Reshaping a nanobody against the toxin CcdB

The target was CcdB, a bacterial toxin: MTDQFDVYANVGQNKNIPYVVVVQSKIFDASPRRVVVPLVRKSTHSPTPSRFTPELTVSGHSVILQPLEMTSVPLAALSKPAGSLKDQGQTIIDALDELFTRSFG

The starting binder was a nanobody: DVQLVESGGGLVQPGGSLRLSCAASGRISSRHSMGWFRQAPGKAREFVVAINSRGGTNDAVSLEGRFTISRDNAKNTVYLQINSLRPEDTAVYYCASPAVFTSSLRLFELAIDYWGQGTLVTVSS

Residues are numbered sequentially along each chain, not by an antibody scheme. The site combined target strands (Val20, Arg33, Val36, Pro38, Thr71 to Pro74), loops (Asn10 to Asn14, Ile17, Glu69, Met70) and the helical Ala77. The nanobody reached it through its CDR3 loop, home to every binder position from 98 to 113, with Leu107 resting in a largely hydrophobic patch and Asp113 pairing with the target's Arg33.

All structures and effects here were computed, not measured. Each round was built on the baseline, the best design up to that point.

1. The predicted consequence of changing threonine 102 to asparagine, glutamate 109 to aspartate and leucine 110 to isoleucine was stronger binding. Thr102 had lacked a steady partner, whereas Asn102 lay against the target's Ser72 and hydrogen-bonded to its backbone. Asp109 kept the bond to the target's Gln13 backbone, and Ile110 traded Ala77 for Val11 while retaining Val73. The binder's framework Phe47 and its Arg106 gained backbone hydrogen bonds to Gln13 and Asn14, respectively. The trio became the baseline, with no way yet to divide the credit.

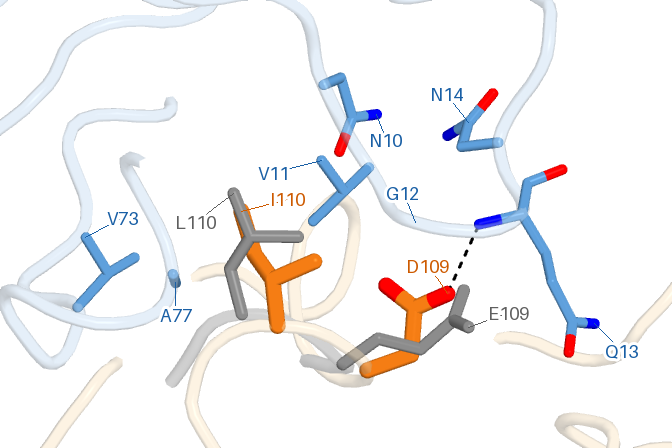
Leucine 110 to isoleucine and glutamate 109 to aspartate near Val11, Gln13 and Val73, with old side chains gray, new ones orange and target residues blue. Only one of the repeated predictions is pictured each time, with dashes for its possible hydrogen bonds; the text follows the consensus of the predictions, so the two can differ.

2. Computed against the baseline, aspartate 113 to glutamate was strongly negative for binding. Aspartate had formed a salt bridge with the target's Arg33. Glutamate kept the charge and added one carbon, yet this variant could not be placed reliably, so no contacts explained the loss.

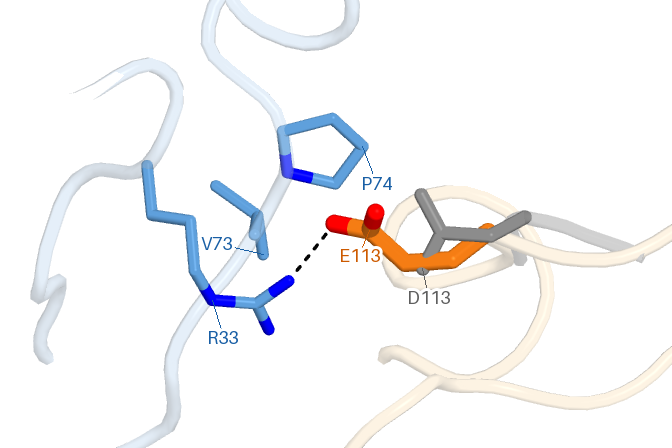
Aspartate 113 to glutamate beside the target's Arg33, Val73 and Pro74.

3. Leucine 107 to phenylalanine, aspartate 109 to glutamate and isoleucine 110 to leucine made the binder, by prediction, bind much worse. Two substitutions restored starting residues, while the third enlarged a side chain nestled among the target's Ile17, Val20, Pro38 and Thr71. No dependable complex emerged, and the blame could not be assigned.

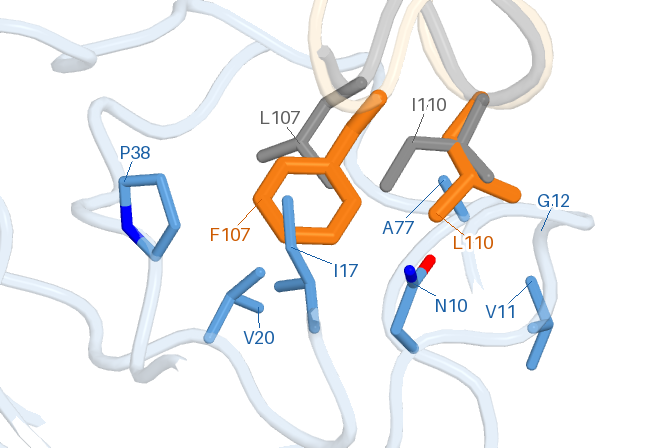
Leucine 107 to phenylalanine and isoleucine 110 to leucine, laid onto the earlier pose near the target's Val11, Ile17, Val20 and Pro38.

4. All told, the isoleucine 112 to valine variant was expected to bind far more weakly. Both side chains only grazed the target's Pro74, so the contacts did not account for this. The missing methyl group may have supported the loop itself.

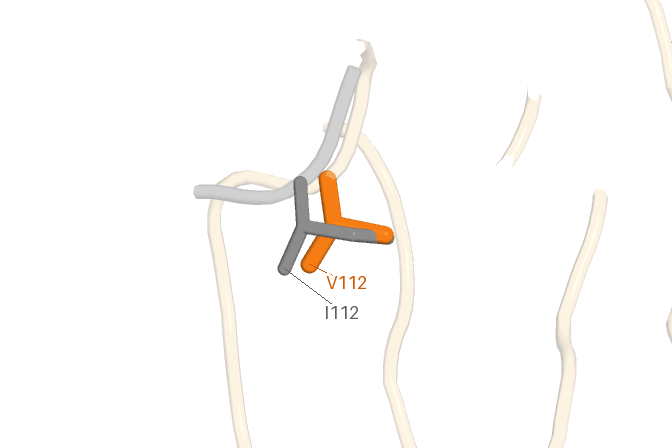
Isoleucine 112 to valine, with no target residue close enough to draw.

5. With leucine 107 to phenylalanine swapped in alone, the design ended up a much weaker predicted binder, with no trustworthy pose. This substitution was therefore damaging by itself. Leucine's space among the target's Ile17, Val20, Pro38 and Thr71 probably could not accommodate a larger, rigid ring.

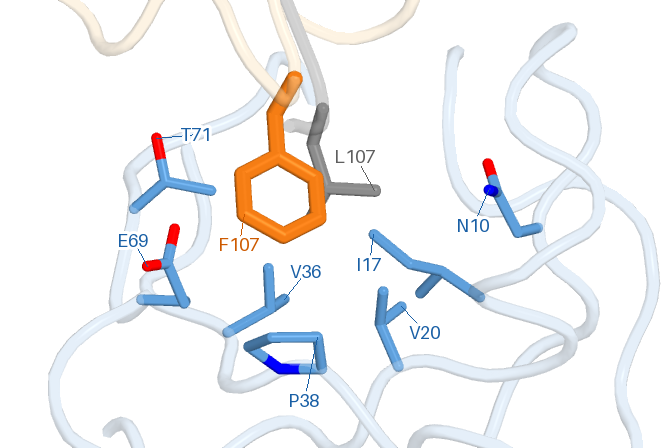
Leucine 107 to phenylalanine among the target's Ile17, Val20, Pro38 and Thr71.

6. Arginine 106 to leucine yielded a binder modelled to grip more firmly than the baseline. Leucine still packed against the target's Ile17 and Glu69, the backbone bond to Asn14 disappeared, and the binder's Asn102 picked up Thr71. A compact, greasy side chain plausibly suited Ile17 better than a long, charged one. Leu106 was carried forward.

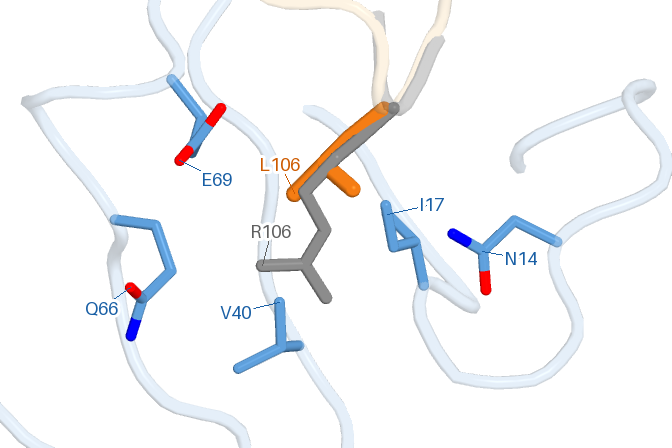
Arginine 106 to leucine near the target's Asn14, Ile17 and Glu69.

7. Changing asparagine 102 to leucine, aspartate 109 to asparagine and aspartate 113 to tyrosine sharply weakened predicted binding. Together they removed the amide facing the target's Ser72 and the negative charges beside Gln13 and Arg33. The binding mode became uncertain, and no single culprit could be identified.

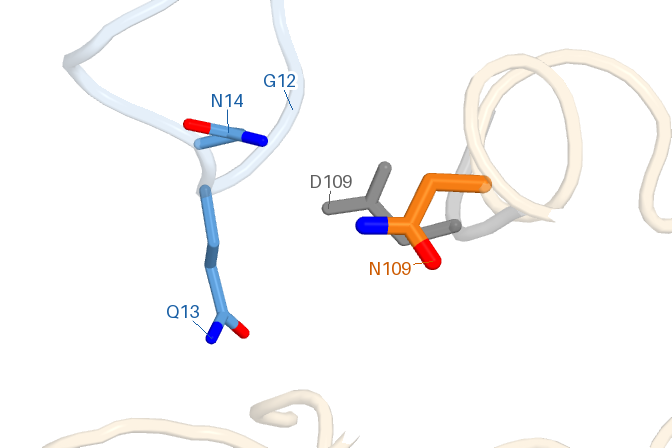
Aspartate 109 to asparagine, laid onto the earlier pose by the target's Gly12, Gln13 and Asn14.

8. Aspartate 109 to serine, isoleucine 110 to serine and alanine 111 to tyrosine computed as heavily unfavorable for binding, leaving no clear pose. Serine offered little to replace isoleucine's packing on the target's Val11 and Val73, and tyrosine added bulk where the binder's backbone had bonded to Arg33. Either could have contributed, as could shortening residue 109.

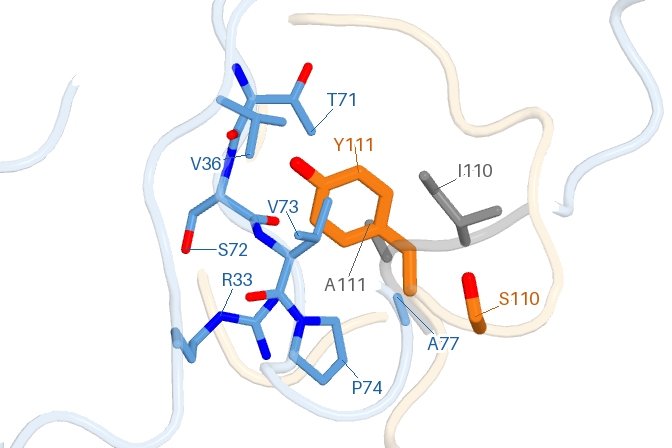
Isoleucine 110 to serine and alanine 111 to tyrosine, laid onto the earlier pose near the target's Arg33, Val73 and Pro74.

9. Serine 104 to valine made the binder a far poorer predicted partner. Serine had touched and hydrogen-bonded to the target's Glu69. Valine has no hydroxyl to offer a carboxylate, which may be why the variant found no convincing placement.

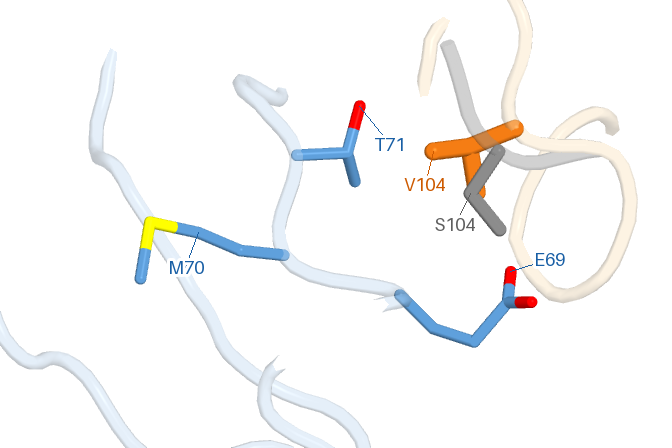
Serine 104 to valine beside the target's Glu69, Met70 and Thr71.

10. Overall, the proline 98 to tyrosine variant was predicted to bind much more weakly, and its position on the target was unresolved. Proline had only brushed the target's Arg33, so its value may have lain in constraining the base of CDR3.

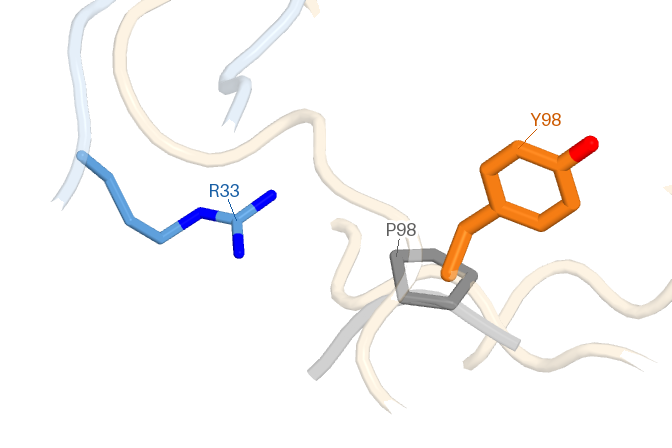
Proline 98 to tyrosine, laid onto the earlier pose near the target's Arg33.

11. Swapping aspartate 113 to asparagine left a weaker binder in the model. The salt bridge with the target's Arg33 became a neutral hydrogen bond. Because the two side chains are nearly the same size, the lost charge was the likely cause.

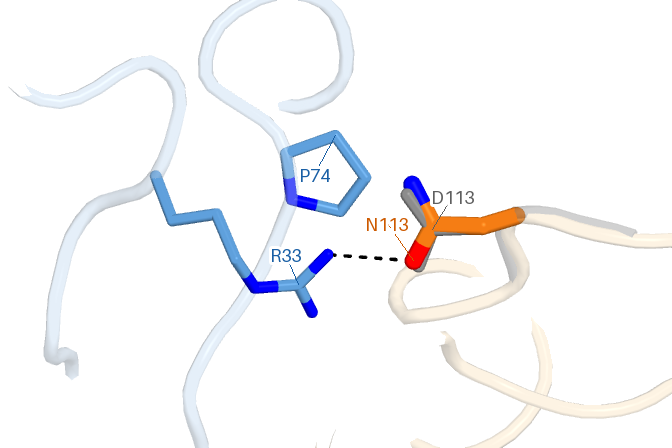
Aspartate 113 to asparagine beside the target's Arg33 and Pro74.

12. Asparagine 102 to serine, leucine 107 to threonine and aspartate 109 to glutamate yielded a far looser predicted grip, without a credible complex. Threonine was a small, polar replacement for the leucine covering the target's Ile17, Val20 and Pro38, but its effect could not be separated from the other two.

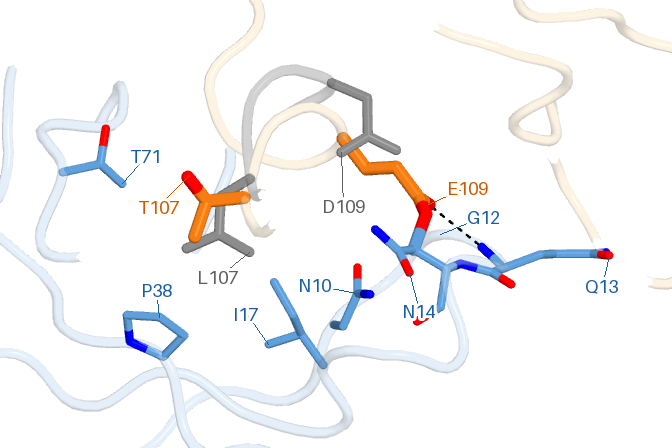
Leucine 107 to threonine and aspartate 109 to glutamate near the target's Gln13, Ile17 and Pro38.

13. The computed consequence of valine 100 to threonine, asparagine 102 to glycine and leucine 106 to phenylalanine was greatly weakened binding. The original residues had packed against the target's Arg33, its Thr71 and Ser72, and its Ile17 and Glu69, respectively. With all three changed and the pose in doubt, the cause remained open.

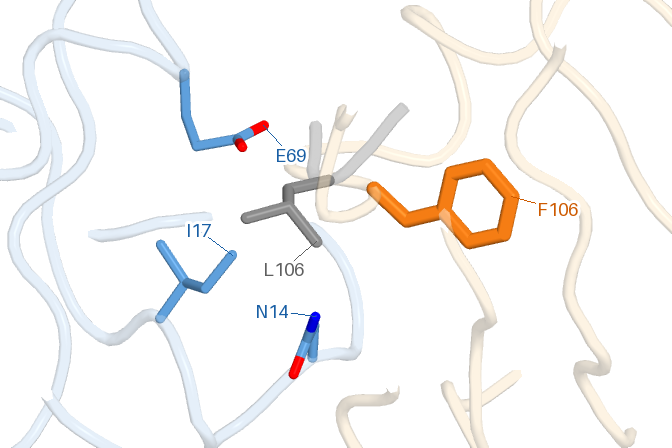
Leucine 106 to phenylalanine near the target's Asn14, Ile17 and Glu69.

14. Against the baseline, isoleucine 110 to leucine was computed to be very costly for binding. Leucine kept the target's Val11 and Val73 and added Ala77, while the binder's Phe47 and Leu106 gained contacts with Gln13 and Asn14. However, the binder's Asn102 stopped packing on Thr71 and Ser72, and Ala111 lost its backbone bond to Arg33. Isoleucine's branching close to the backbone may have seated the whole loop better.

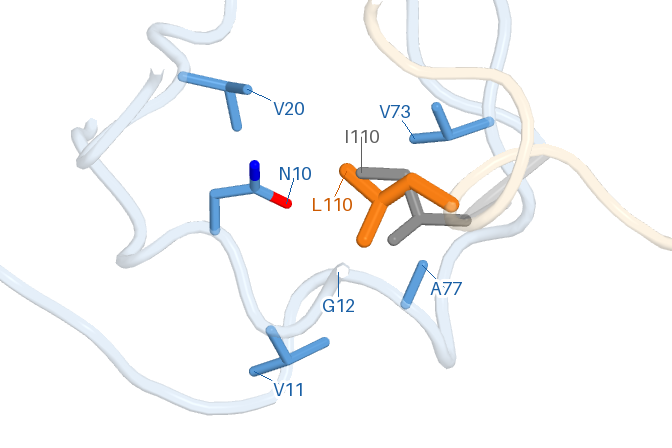
Isoleucine 110 to leucine among the target's Val11, Val73 and Ala77.

15. Aspartate 113 to glutamate, now on the Leu106 baseline, made the binder bind better in the prediction. The longer side chain kept the salt bridge to the target's Arg33 and also packed against Pro74, though the binder's Ala111 lost its backbone bond. Glu113 joined the baseline. The same substitution had fared very badly alongside Arg106, a dependence on background that the contacts did not explain.

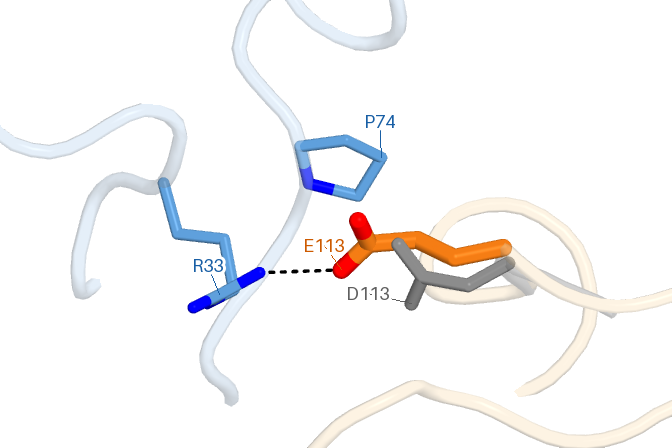
Aspartate 113 to glutamate beside the target's Arg33 and Pro74.

16. All told, the serine 33 to alanine variant was expected to bind about as well as the baseline. This position in the binder's CDR1 had no steady target contact with either residue, and the substitution was not kept.

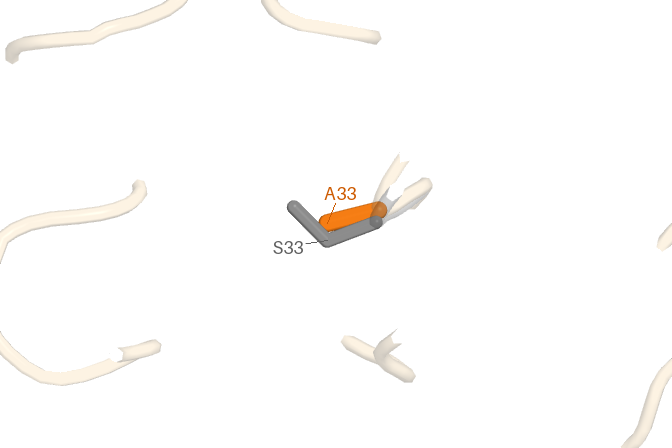
Serine 33 to alanine in the binder, with no target residue close enough to draw.

17. With asparagine 102 to serine swapped in, the binder ended up weaker in the model. Asparagine had packed on the target's Thr71 and Ser72 and bonded to the Ser72 backbone. Serine merely skimmed Met70 and Thr71, apparently too short to make that bond.

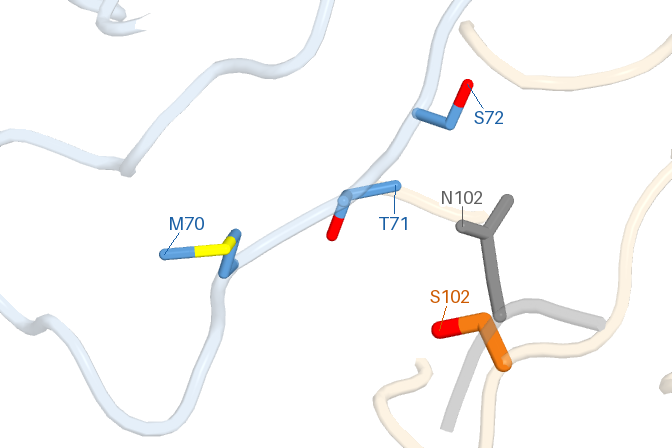
Asparagine 102 to serine beside the target's Met70, Thr71 and Ser72.

18. Serine 33 to alanine, leucine 106 to glutamine and isoleucine 112 to valine yielded a less firm predicted grip. Gln106 gained hydrogen bonds to the target's Asn14 but gave up Ile17. The binder's Ala33 still had no steady partner and Val112 hardly reached Pro74. Since Val112 had been harmful alone earlier, glutamine could not be singled out.

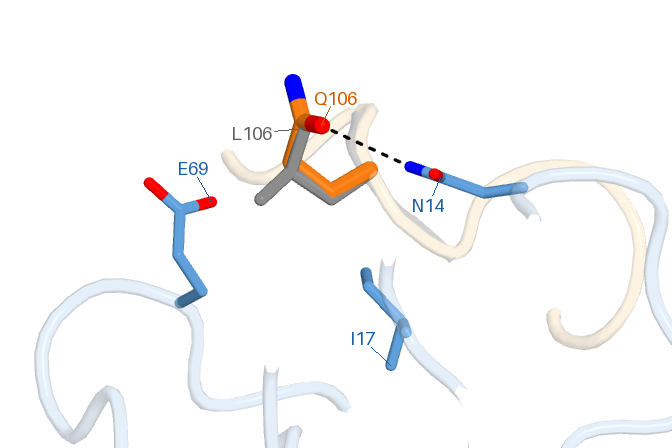
Leucine 106 to glutamine near the target's Asn14, Ile17 and Glu69.

19. The predicted consequence of glycine 56 to serine was essentially preserved binding. Neither residue at this position in the binder's CDR2 engaged the target steadily, and the baseline stood.

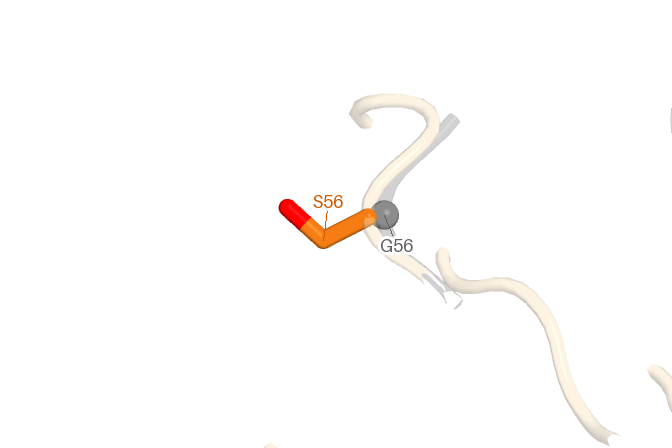
Glycine 56 to serine, with no target residue close enough to draw.

The best design came from round 15 and carried Asn102, Leu106, Asp109, Ile110 and Glu113. It had a confidently modelled interface and was predicted to bind far better than the start.

Its sequence was: DVQLVESGGGLVQPGGSLRLSCAASGRISSRHSMGWFRQAPGKAREFVVAINSRGGTNDAVSLEGRFTISRDNAKNTVYLQINSLRPEDTAVYYCASPAVFNSSLLLFDIAIEYWGQGTLVTVSS

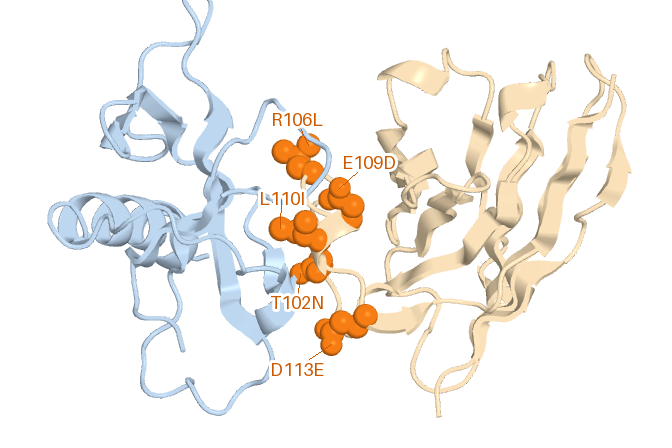
The final complex, with the target pale blue, the binder pale orange and side chains that differ from the start as orange spheres.

What the predictions favored against CcdB was a CDR3 with a closely fitted aliphatic center: Leu106 on the target's Ile17, Leu107 among Ile17, Val20, Pro38 and Thr71, and Ile110 on Val11 and Val73. Around it they favored polar partners: Asn102 for the target's Ser72 backbone, the Ser104 hydroxyl for Glu69, and a negative charge at 113 for Arg33, best supplied by glutamate once Leu106 was present. Asp109 bonded to the target's Gln13 backbone, although its contribution was never isolated.

The predictions argued against phenylalanine at binder position 107, leucine at 110, serine at 102, valine at 104 and neutralizing 113. They also favored leaving the binder's Pro98 and Ile112 alone, however little those residues touched the target.